The starting design is a nanobody that sits against a mostly helical surface of its target, a DUF1048 domain-containing protein. All structures and binding outcomes described here come from computation, and none has been measured.

Target sequence: MTAKWIEAITGSLEQKKQYRQDMARIAALPPAYREAATAVNRYLTYSSGFTDGETLARMVTDHADLWERAALDGTPVRDVVGEDPVAFAEDFARAYAGKEWIDKERARLRAAIDDASRRDGAS

Starting nanobody: DVQLVESGGGLVQPGGSLRLSCAASGFTFSDKSMGWFRQAPGKEREFIGAIFPGGSNTFYAVSVKGRFTISRDNSKNTLYLQMNSLRPEDTAVYYCAASTGYGFFSPEAYDYWGQGTLVTVSS

Here is the predicted structure of the unmutated complex.
Amino acid sequence: MTAKWIEAITGSLEQKKQYRQDMARIAALPPAYREAATAVNRYLTYSSGFTDGETLARMVTDHADLWERAALDGTPVRDVVGEDPVAFAEDFARAYAGKEWIDKERARLRAAIDDASRRDGAS
Amino acid sequence: DVQLVESGGGLVQPGGSLRLSCAASGFTFSDKSMGWFRQAPGKEREFIGAIFPGGSNTFYAVSVKGRFTISRDNSKNTLYLQMNSLRPEDTAVYYCAASTGYGFFSPEAYDYWGQGTLVTVSS
């Protein structure tokens, strides 16, 4: 089954369209690349826990780009992922779960509480 | 304050080698994917390659694969580009960039940019 949280966090029509397009890109790869990209994509989406839809969409697009480039260039799957595919996937994902993402969410929370407080206080 | 400062550019003969450095400050270097781009006069910025935050994997444009090597030293907050077998068409301003993703064919995905360092390959 497709992971339910992916469908939930890709809420905009543009994000859902982009996600479907990127999954189609992966599905069109030659068999070895398709199997590898699918396995890595599964790991990335199940292990990340929570990501906003924009960040997830960007990660999936960049992941599809990587495998399309590898297939076009004839780079063997093992050379793409190296000796440890978990290390590869986790290192790839580290770029998308950085402090800047959480700092943006922190700022969003602070602003929302400030707004709510102004409505409550009417000063 | 985020800074990326490239160095090591200069004049080199065809077939020669050059090593570029990019000193990073103002952000958590080890959490960022890093990329190299170049721009020749009158042309758009061209993707050269990228490296994962932990340095586990590197990816290259076909035009430089086999000749250029990207590496990073997270303990020194420094990104490197080793350029071998240089050709006149490698003449460009070289930029390092940092992102929460790879921006694998798209400069728009990179959040921070250096000022660039000029590499001239000429007899």
């Amino acid at each position: 089954m497709t992971a339910k949280w992916i469908e939930a966090i890709t809420g905009s029509l543009e994000q859902k369209k982009q996600y479907r397009q990127d999954m189609a890109r992966i599905a069109a790869l030659p068999p070895a690349y398709r199997e590898a990209a699918t396995a890595v994509n599964r790991y990335l989406t199940y292990s990340s826990g929570f990501t906003d839809g924009e960040t997830l969409a960007r990660m999936v697009t960049d992941h599809a780009d990587l495998w399309e480039r590898a297939a076009l260039d004839g780079t063997p799957v093992r050379d793409v992922v190296g000796e440890d595919p978990v290390a590869f996937a986790e290192d790839f994902a580290r770029a998308y779960a950085g402090k800047e993402w959480i700092d943006k969410e922190r700022a969003r929370l602070r602003a929302a509480i400030d707004d709510a407080s102004r409505r409550d206080g009417a000063s | 304050d985020v800074q990326l400062v490239e160095s090591g550019g200069g004049l080199v003969q065809p077939g020669g080698s050059l090593r570029l450095s990019c000193a990073a400050s103002g952000f958590t270097f080890s959490d960022k994917s890093m990329g190299w781009f170049r721009q020749a006069p009158g042309k758009e910025r061209e993707f050269i390659g990228a490296i994962f935050p932990g340095g586990s994997n590197t990816f290259y444009a076909v035009s430089v694969k086999g000749r250029f090597t990207i590496s990073r030293d997270n303990s020194k907050n420094t990104l490197y580009l080793q350029m071998n077998s240089l050709r006149p068409e490698d003449t460009a301003v070289y930029y390092c960039a940092a992102s929460t993703g790879y921006g694998f064919f798209s400069p728009e995905a990179y959040d921070y940019w250096g000022q660039g360092t000029l590499v001239t390959v000429s007899s």

Residues are numbered sequentially along each chain, not by an antibody scheme. In the binder's CDR2 loop, Phe52 lies against target Leu66, Phe88, Asp91 and Phe92, while the backbone of residues 54 to 56 hydrogen-bonds to target Asp91. CDR1 reaches target Arg94 and Lys99, and the aromatic residues of CDR3 meet target Asp65, Arg69 and Phe92. Each mutant is compared with the parent sequence, meaning the best design so far.

What does Tyr102Arg do in CDR3? It is predicted to strengthen binding, and this mutant becomes the parent sequence. The tyrosine rests against target Phe92, whereas the arginine lies at the edge of target Arg58 and Asp62, and the backbone of binder Gly101 gains a hydrogen bond to that Arg58. A flexible, positive side chain may suit this polar patch, although it forms no salt bridge in this model.

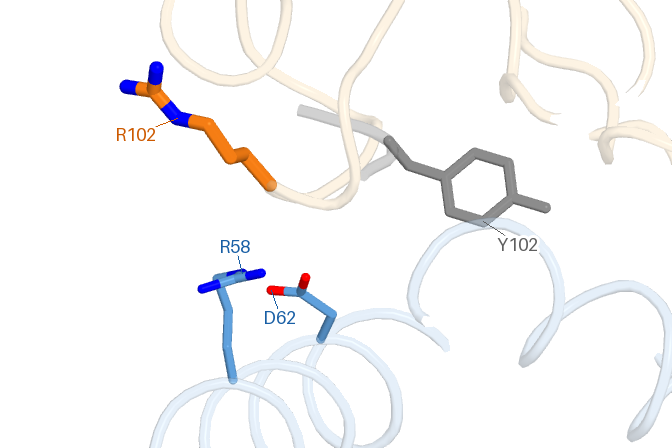
Tyr102Arg near target Arg58 and Asp62, with the old binder laid onto the new pose, the old side chain gray, the new one orange and target residues blue. In every panel, a dashed line is a polar contact in that particular model; the text goes by what most predictions agree on, which may be fewer bonds.

How does Gly54Asp fare in CDR2? Predicted binding is far weaker, and the edit is dropped. The glycine backbone hydrogen-bonds to target Asp91. The mutant cannot be placed reliably on the target, so any explanation is an inference: an added carboxylate probably repels Asp91 and may crowd the turn.

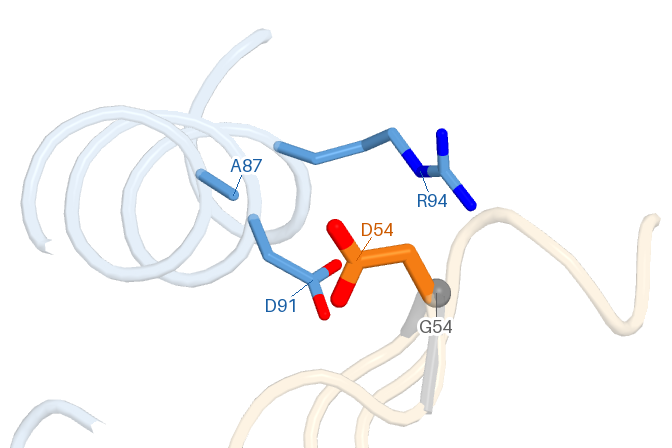
Gly54Asp laid onto the parent's pose, with target Ala87, Asp91 and Arg94.

What follows from Ser99Lys in CDR3? It is predicted to stabilize the complex greatly and is carried forward. The serine has no steady partner, but the longer, positive lysine forms a salt bridge with target Asp62, a likely source of the gain. Elsewhere, binder Asp31 pairs with the target's own Lys99, and binder Arg102 settles against target Thr61 with a hydrogen bond, while the bond from binder Gly101 to target Arg58 is lost.

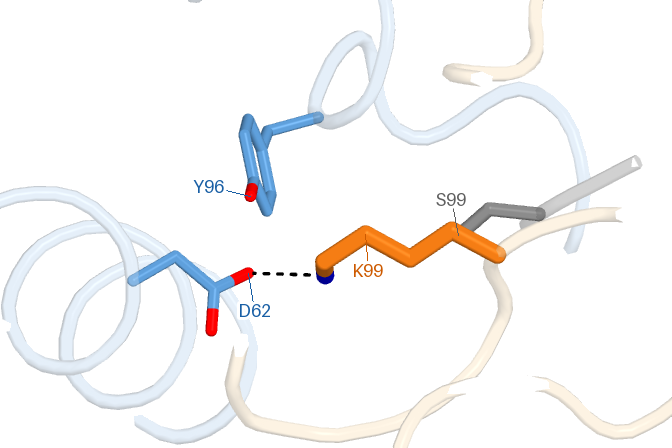
Ser99Lys with target Asp62 and Tyr96.

What about Gly101Phe, in the same loop? This edit is predicted to impair binding severely, so glycine stays. The glycine grazes target Arg58 and Asp62; the phenylalanine only brushes Asp62, and binder Arg102 loses its hydrogen bond to target Thr61. The rigid aromatic ring may disturb the loop, though these small contact changes hardly explain so large an effect.

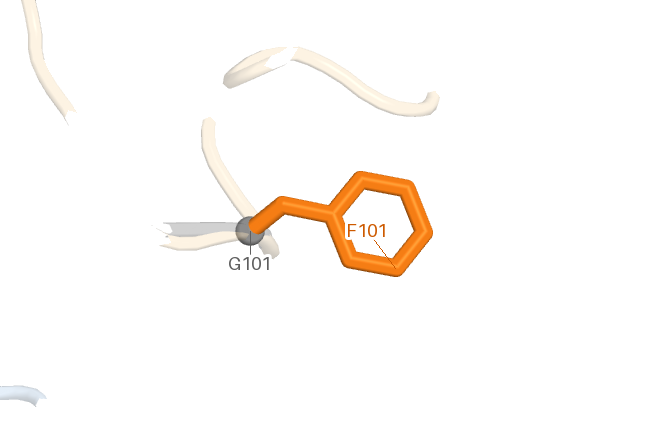
Gly101Phe, with no target residue close enough to draw.

How does Phe52Met in CDR2 compare? Predicted binding is weaker, and the parent sequence stands. Methionine keeps the contacts with target Phe88, Asp91 and Phe92 but misses Leu66. Binder Phe104 also loses its contact with that leucine and its backbone hydrogen bond to target Asp65. A flat ring seems to fill this largely hydrophobic site better than a flexible chain.

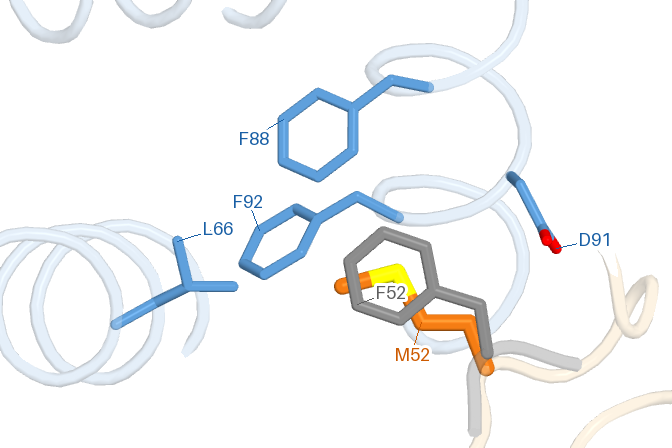
Phe52Met among target Leu66, Phe88, Asp91 and Phe92.

What is the effect of Thr100Arg in CDR3? Predicted binding is about the same, and the edit is not kept. Both side chains merely skim target Arg58, so the added charge finds no partner.

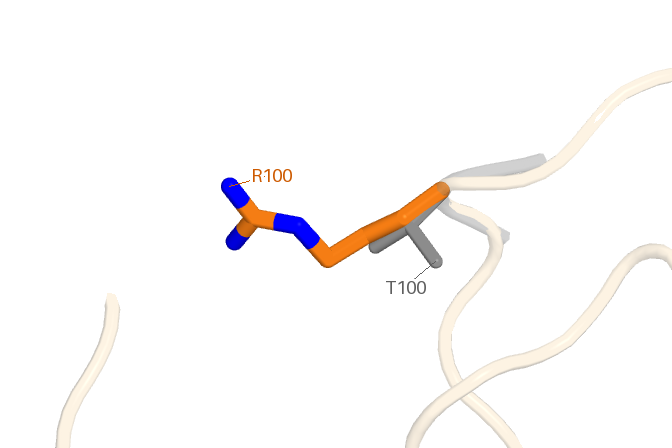
Thr100Arg, with no target residue within drawing range.

And Asp111Glu, near the end of CDR3? It leaves predicted binding essentially unchanged, so aspartate remains. Neither acid holds a steady contact with the target, and a new contact between binder Phe59 and target Val80 brings no evident benefit.

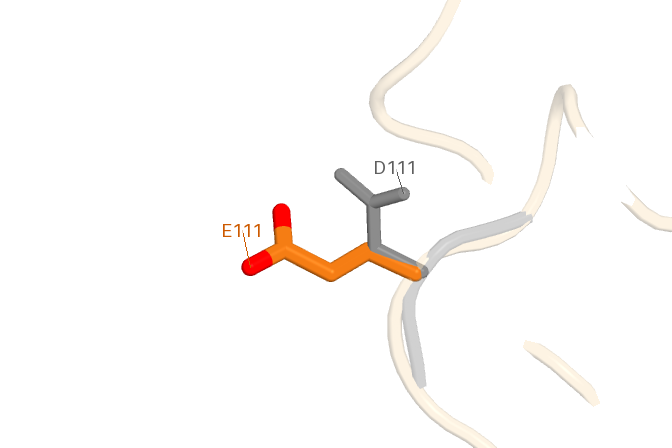
Asp111Glu, with no target residue near enough to show.

What happens with Phe59Val in CDR2? The complex is predicted to be about as stable as before, and phenylalanine is retained. The ring leans on target Leu66, which the shorter valine scarcely reaches. Binder Gly55 and Ser56 each lose a contact with target Asp91, and binder Asn57 loses its hydrogen bond to the backbone of target Val80. These particular contacts appear dispensable.

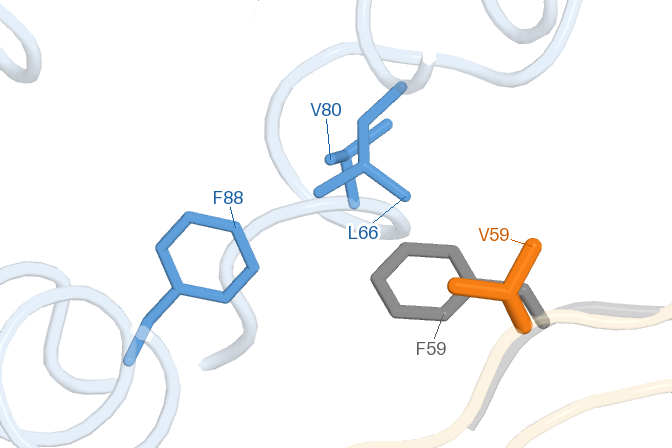
Phe59Val with target Leu66, Val80 and Phe88.

How does Ser33Ile fare in CDR1? It is predicted to improve binding and joins the parent sequence. Serine makes no lasting contact, whereas isoleucine nestles against target Phe92 and Ala95, plausibly burying more nonpolar surface. The surroundings also shift: binder Phe59 gains target Arg69 and Ala70, and binder Asp31 trades its salt bridge to target Lys99 for contact with target Gly98. Binder Phe52 loses target Leu66, and binder Gly55 loses its backbone bond to target Asp91.

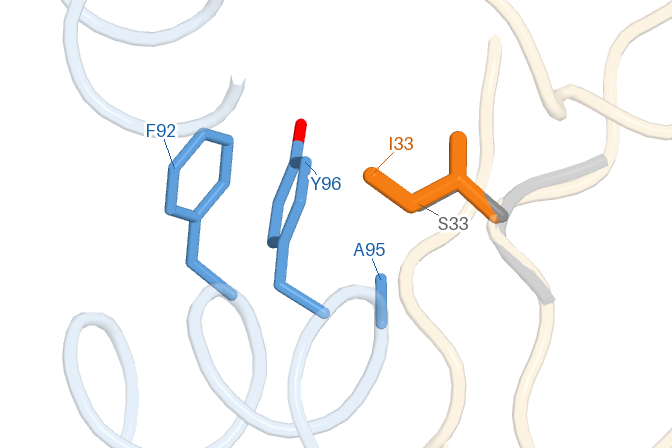
Ser33Ile with target Phe92, Ala95 and Tyr96.

What does Phe27Ser do, earlier in CDR1? Predicted binding hardly moves, and the edit is set aside. Neither residue engages the target steadily. Binder Lys99 gains a hydrogen bond to target Tyr96, perhaps offsetting the lost contacts of binder Asp31 with target Gly98 and binder Lys32 with target Glu100.

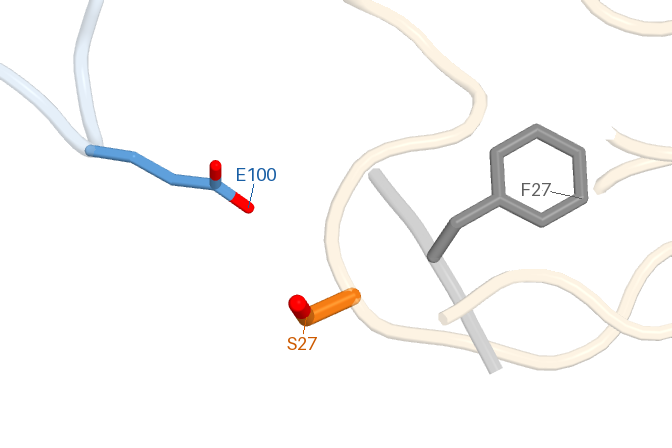
Phe27Ser with target Glu100.

What about Thr28Ile, next door? No clear change in binding is predicted, so threonine stays. It lightly touches target Glu100, while isoleucine brushes target Lys99, and binder Asp31 slips away from target Gly98. This position seems to lie on the rim, with little for a hydrophobic group to cover.

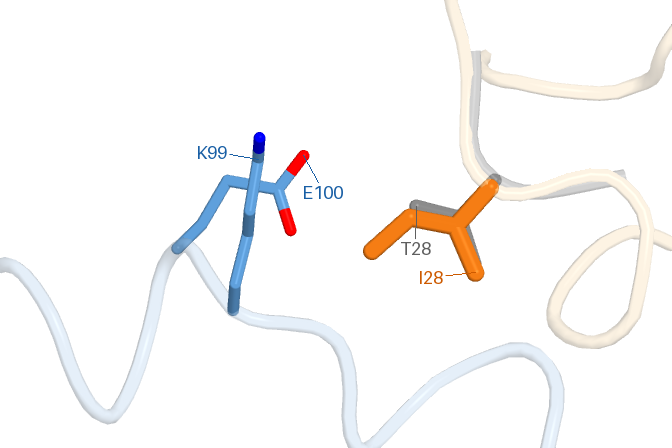
Thr28Ile with target Lys99 and Glu100.

What comes of Phe52Asp in CDR2? It is predicted to destabilize the complex greatly and is discarded. The parent's ring lies against target Phe88, Asp91 and Phe92, but the mutant yields no trustworthy bound arrangement. Aspartate presumably gives up the aromatic packing while placing a negative charge beside target Asp91. Methionine, which at least stays nonpolar, costs less here.

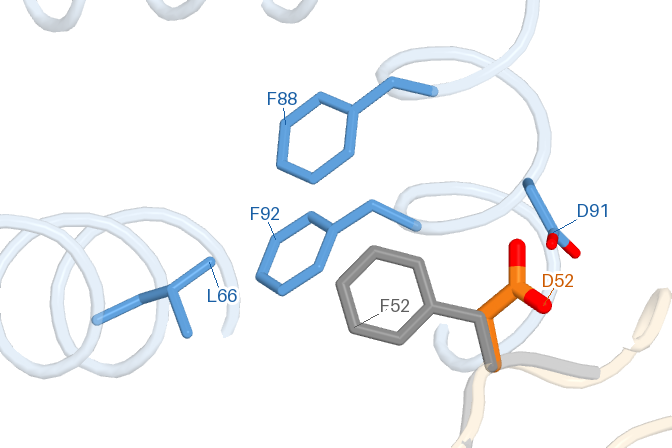
Phe52Asp laid onto the parent's pose, with target Leu66, Phe88, Asp91 and Phe92.

How does Ser30Asn in CDR1 compare? The mutant is about level with the parent sequence in predicted binding and does not replace it. Both residues make a backbone hydrogen bond with target Arg94, which probably explains why the side chain matters little.

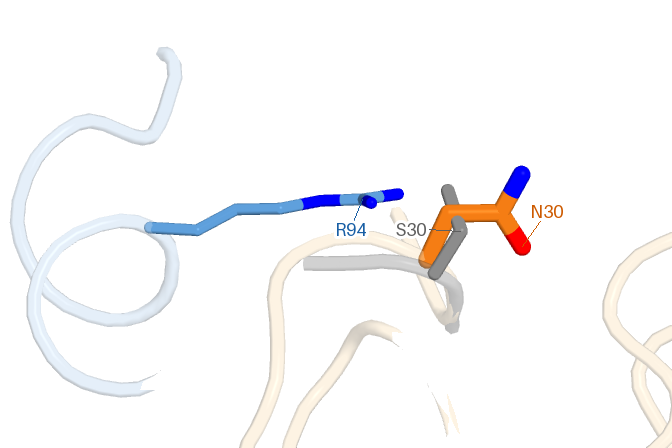
Ser30Asn with target Arg94.

What is the effect of Pro53Asp in CDR2? It is predicted to weaken binding sharply, so proline remains. Proline fits against target Asp91, Arg94 and Ala95, and aspartate exchanges that fit for a salt bridge with target Lys99. Binder Ser30, Asp31 and Lys32 lose contacts with target Arg94, Gly98 and Glu100, respectively, although binder Phe59 gains target Phe88. The new charge pair apparently cannot replace proline's close fit and the loop shape it may support.

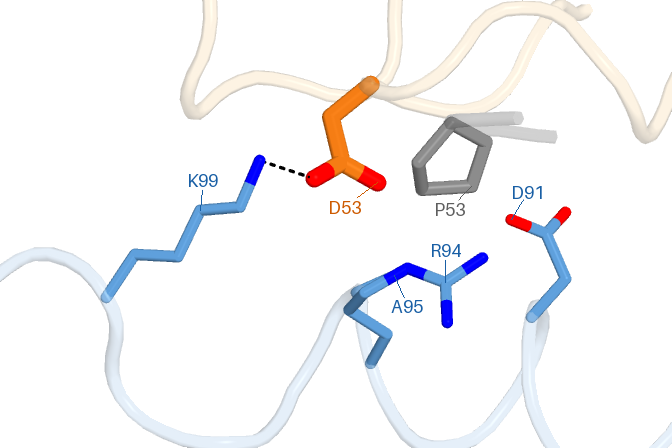
Pro53Asp with target Asp91, Arg94, Ala95 and Lys99.

What happens with Asp31Gln in CDR1? Predicted binding stays much the same, and the edit is not adopted. Aspartate forms a salt bridge with target Arg94, lies against target Gly98 and Lys99, and hydrogen-bonds to the latter's backbone. Glutamine only grazes these residues and target Ala95. The contacts do not explain why this costs so little.

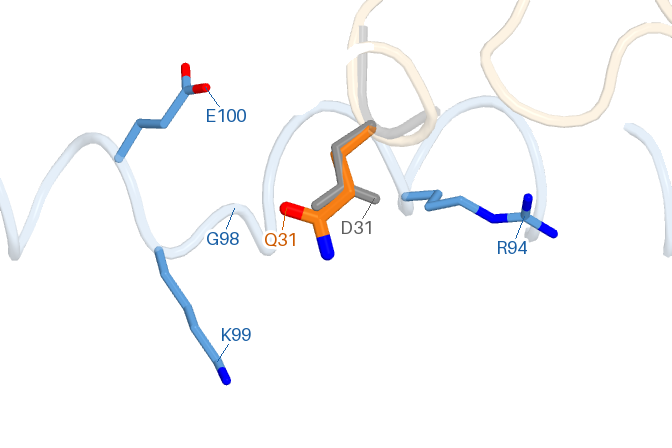
Asp31Gln with target Arg94, Gly98, Lys99 and Glu100.

And Lys32Ser, beside it? The predicted effect on binding is negligible, so lysine is retained. Serine gives up the salt bridge to target Glu100, and binder Asp31 loses touch with target Gly98. Charge pairs exposed to water often contribute little, which may be the case here.

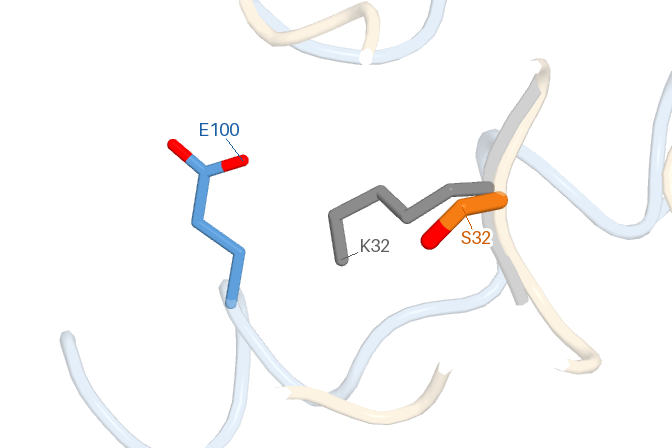
Lys32Ser with target Glu100.

What follows from Thr28Asp in CDR1? It is predicted neither to strengthen nor to weaken binding appreciably, and the parent sequence stands. Threonine's faint contact with target Glu100 disappears, as do the links from binder Asp31 to target Gly98 and binder Lys32 to target Glu100. As with isoleucine, this edge looks tolerant.

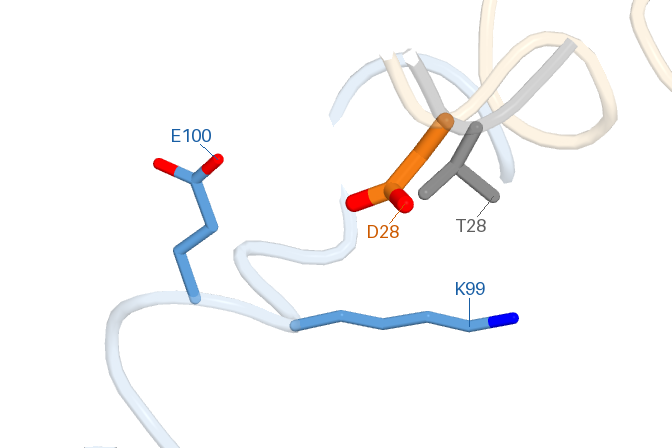
Thr28Asp with target Lys99 and Glu100.

How does Gly101Leu fare in CDR3? Predicted binding is about unchanged, and glycine is kept. Like glycine, leucine just skims target Arg58 and Asp62, while binder Thr28 gains a hydrogen bond to target Glu100. The position evidently accepts a side chain, so phenylalanine's penalty may reflect its larger, rigid ring.

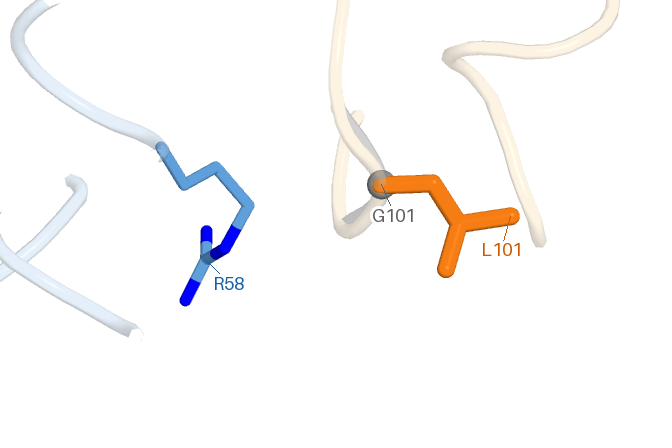
Gly101Leu with target Arg58.

The best design overall is Ser33Ile/Ser99Lys/Tyr102Arg. Its predicted binding is far stronger than that of the starting design, and its interface is modelled with confidence.

Final sequence: DVQLVESGGGLVQPGGSLRLSCAASGFTFSDKIMGWFRQAPGKEREFIGAIFPGGSNTFYAVSVKGRFTISRDNSKNTLYLQMNSLRPEDTAVYYCAAKTGRGFFSPEAYDYWGQGTLVTVSS

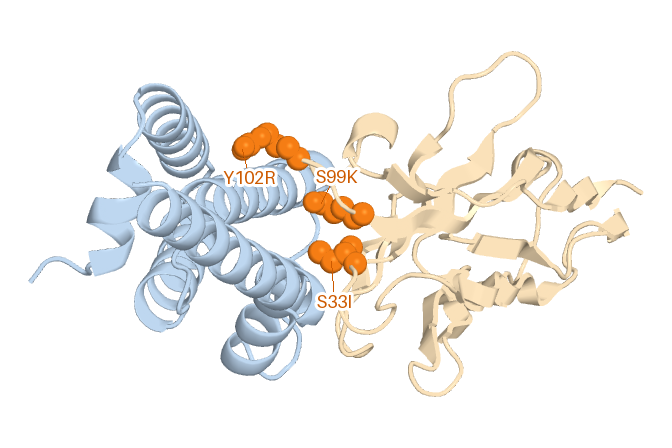
The whole final complex, with the target pale blue, the binder pale orange and the side chains of Ser33Ile/Ser99Lys/Tyr102Arg as orange spheres.

Against this target, the predictions favor a nonpolar core over the helix that carries target Phe88, Phe92 and Ala95. On the binder, that means an aromatic ring at 52, proline at 53 and a hydrophobic side chain such as isoleucine at 33, with glycine at 54 offering its backbone to target Asp91. Binder Phe104 and Phe105 extend the core over target Asp65 and Leu66, though no mutant tests them.

Beside the core, the predictions favor long, positive side chains in CDR3. Binder Lys99 pairs with target Asp62, and in the final model binder Arg102 forms a salt bridge with target Glu54 and a hydrogen bond with target Thr61. Binder positions 27, 28, 30, 31, 32, 59, 100 and 111 tolerate the substitutions tried, even where a modelled salt bridge is lost. The changes to avoid are aspartate at binder 52, 53 or 54, all close to target Asp91, phenylalanine at binder 101 and, less severely, methionine in place of the ring at binder 52.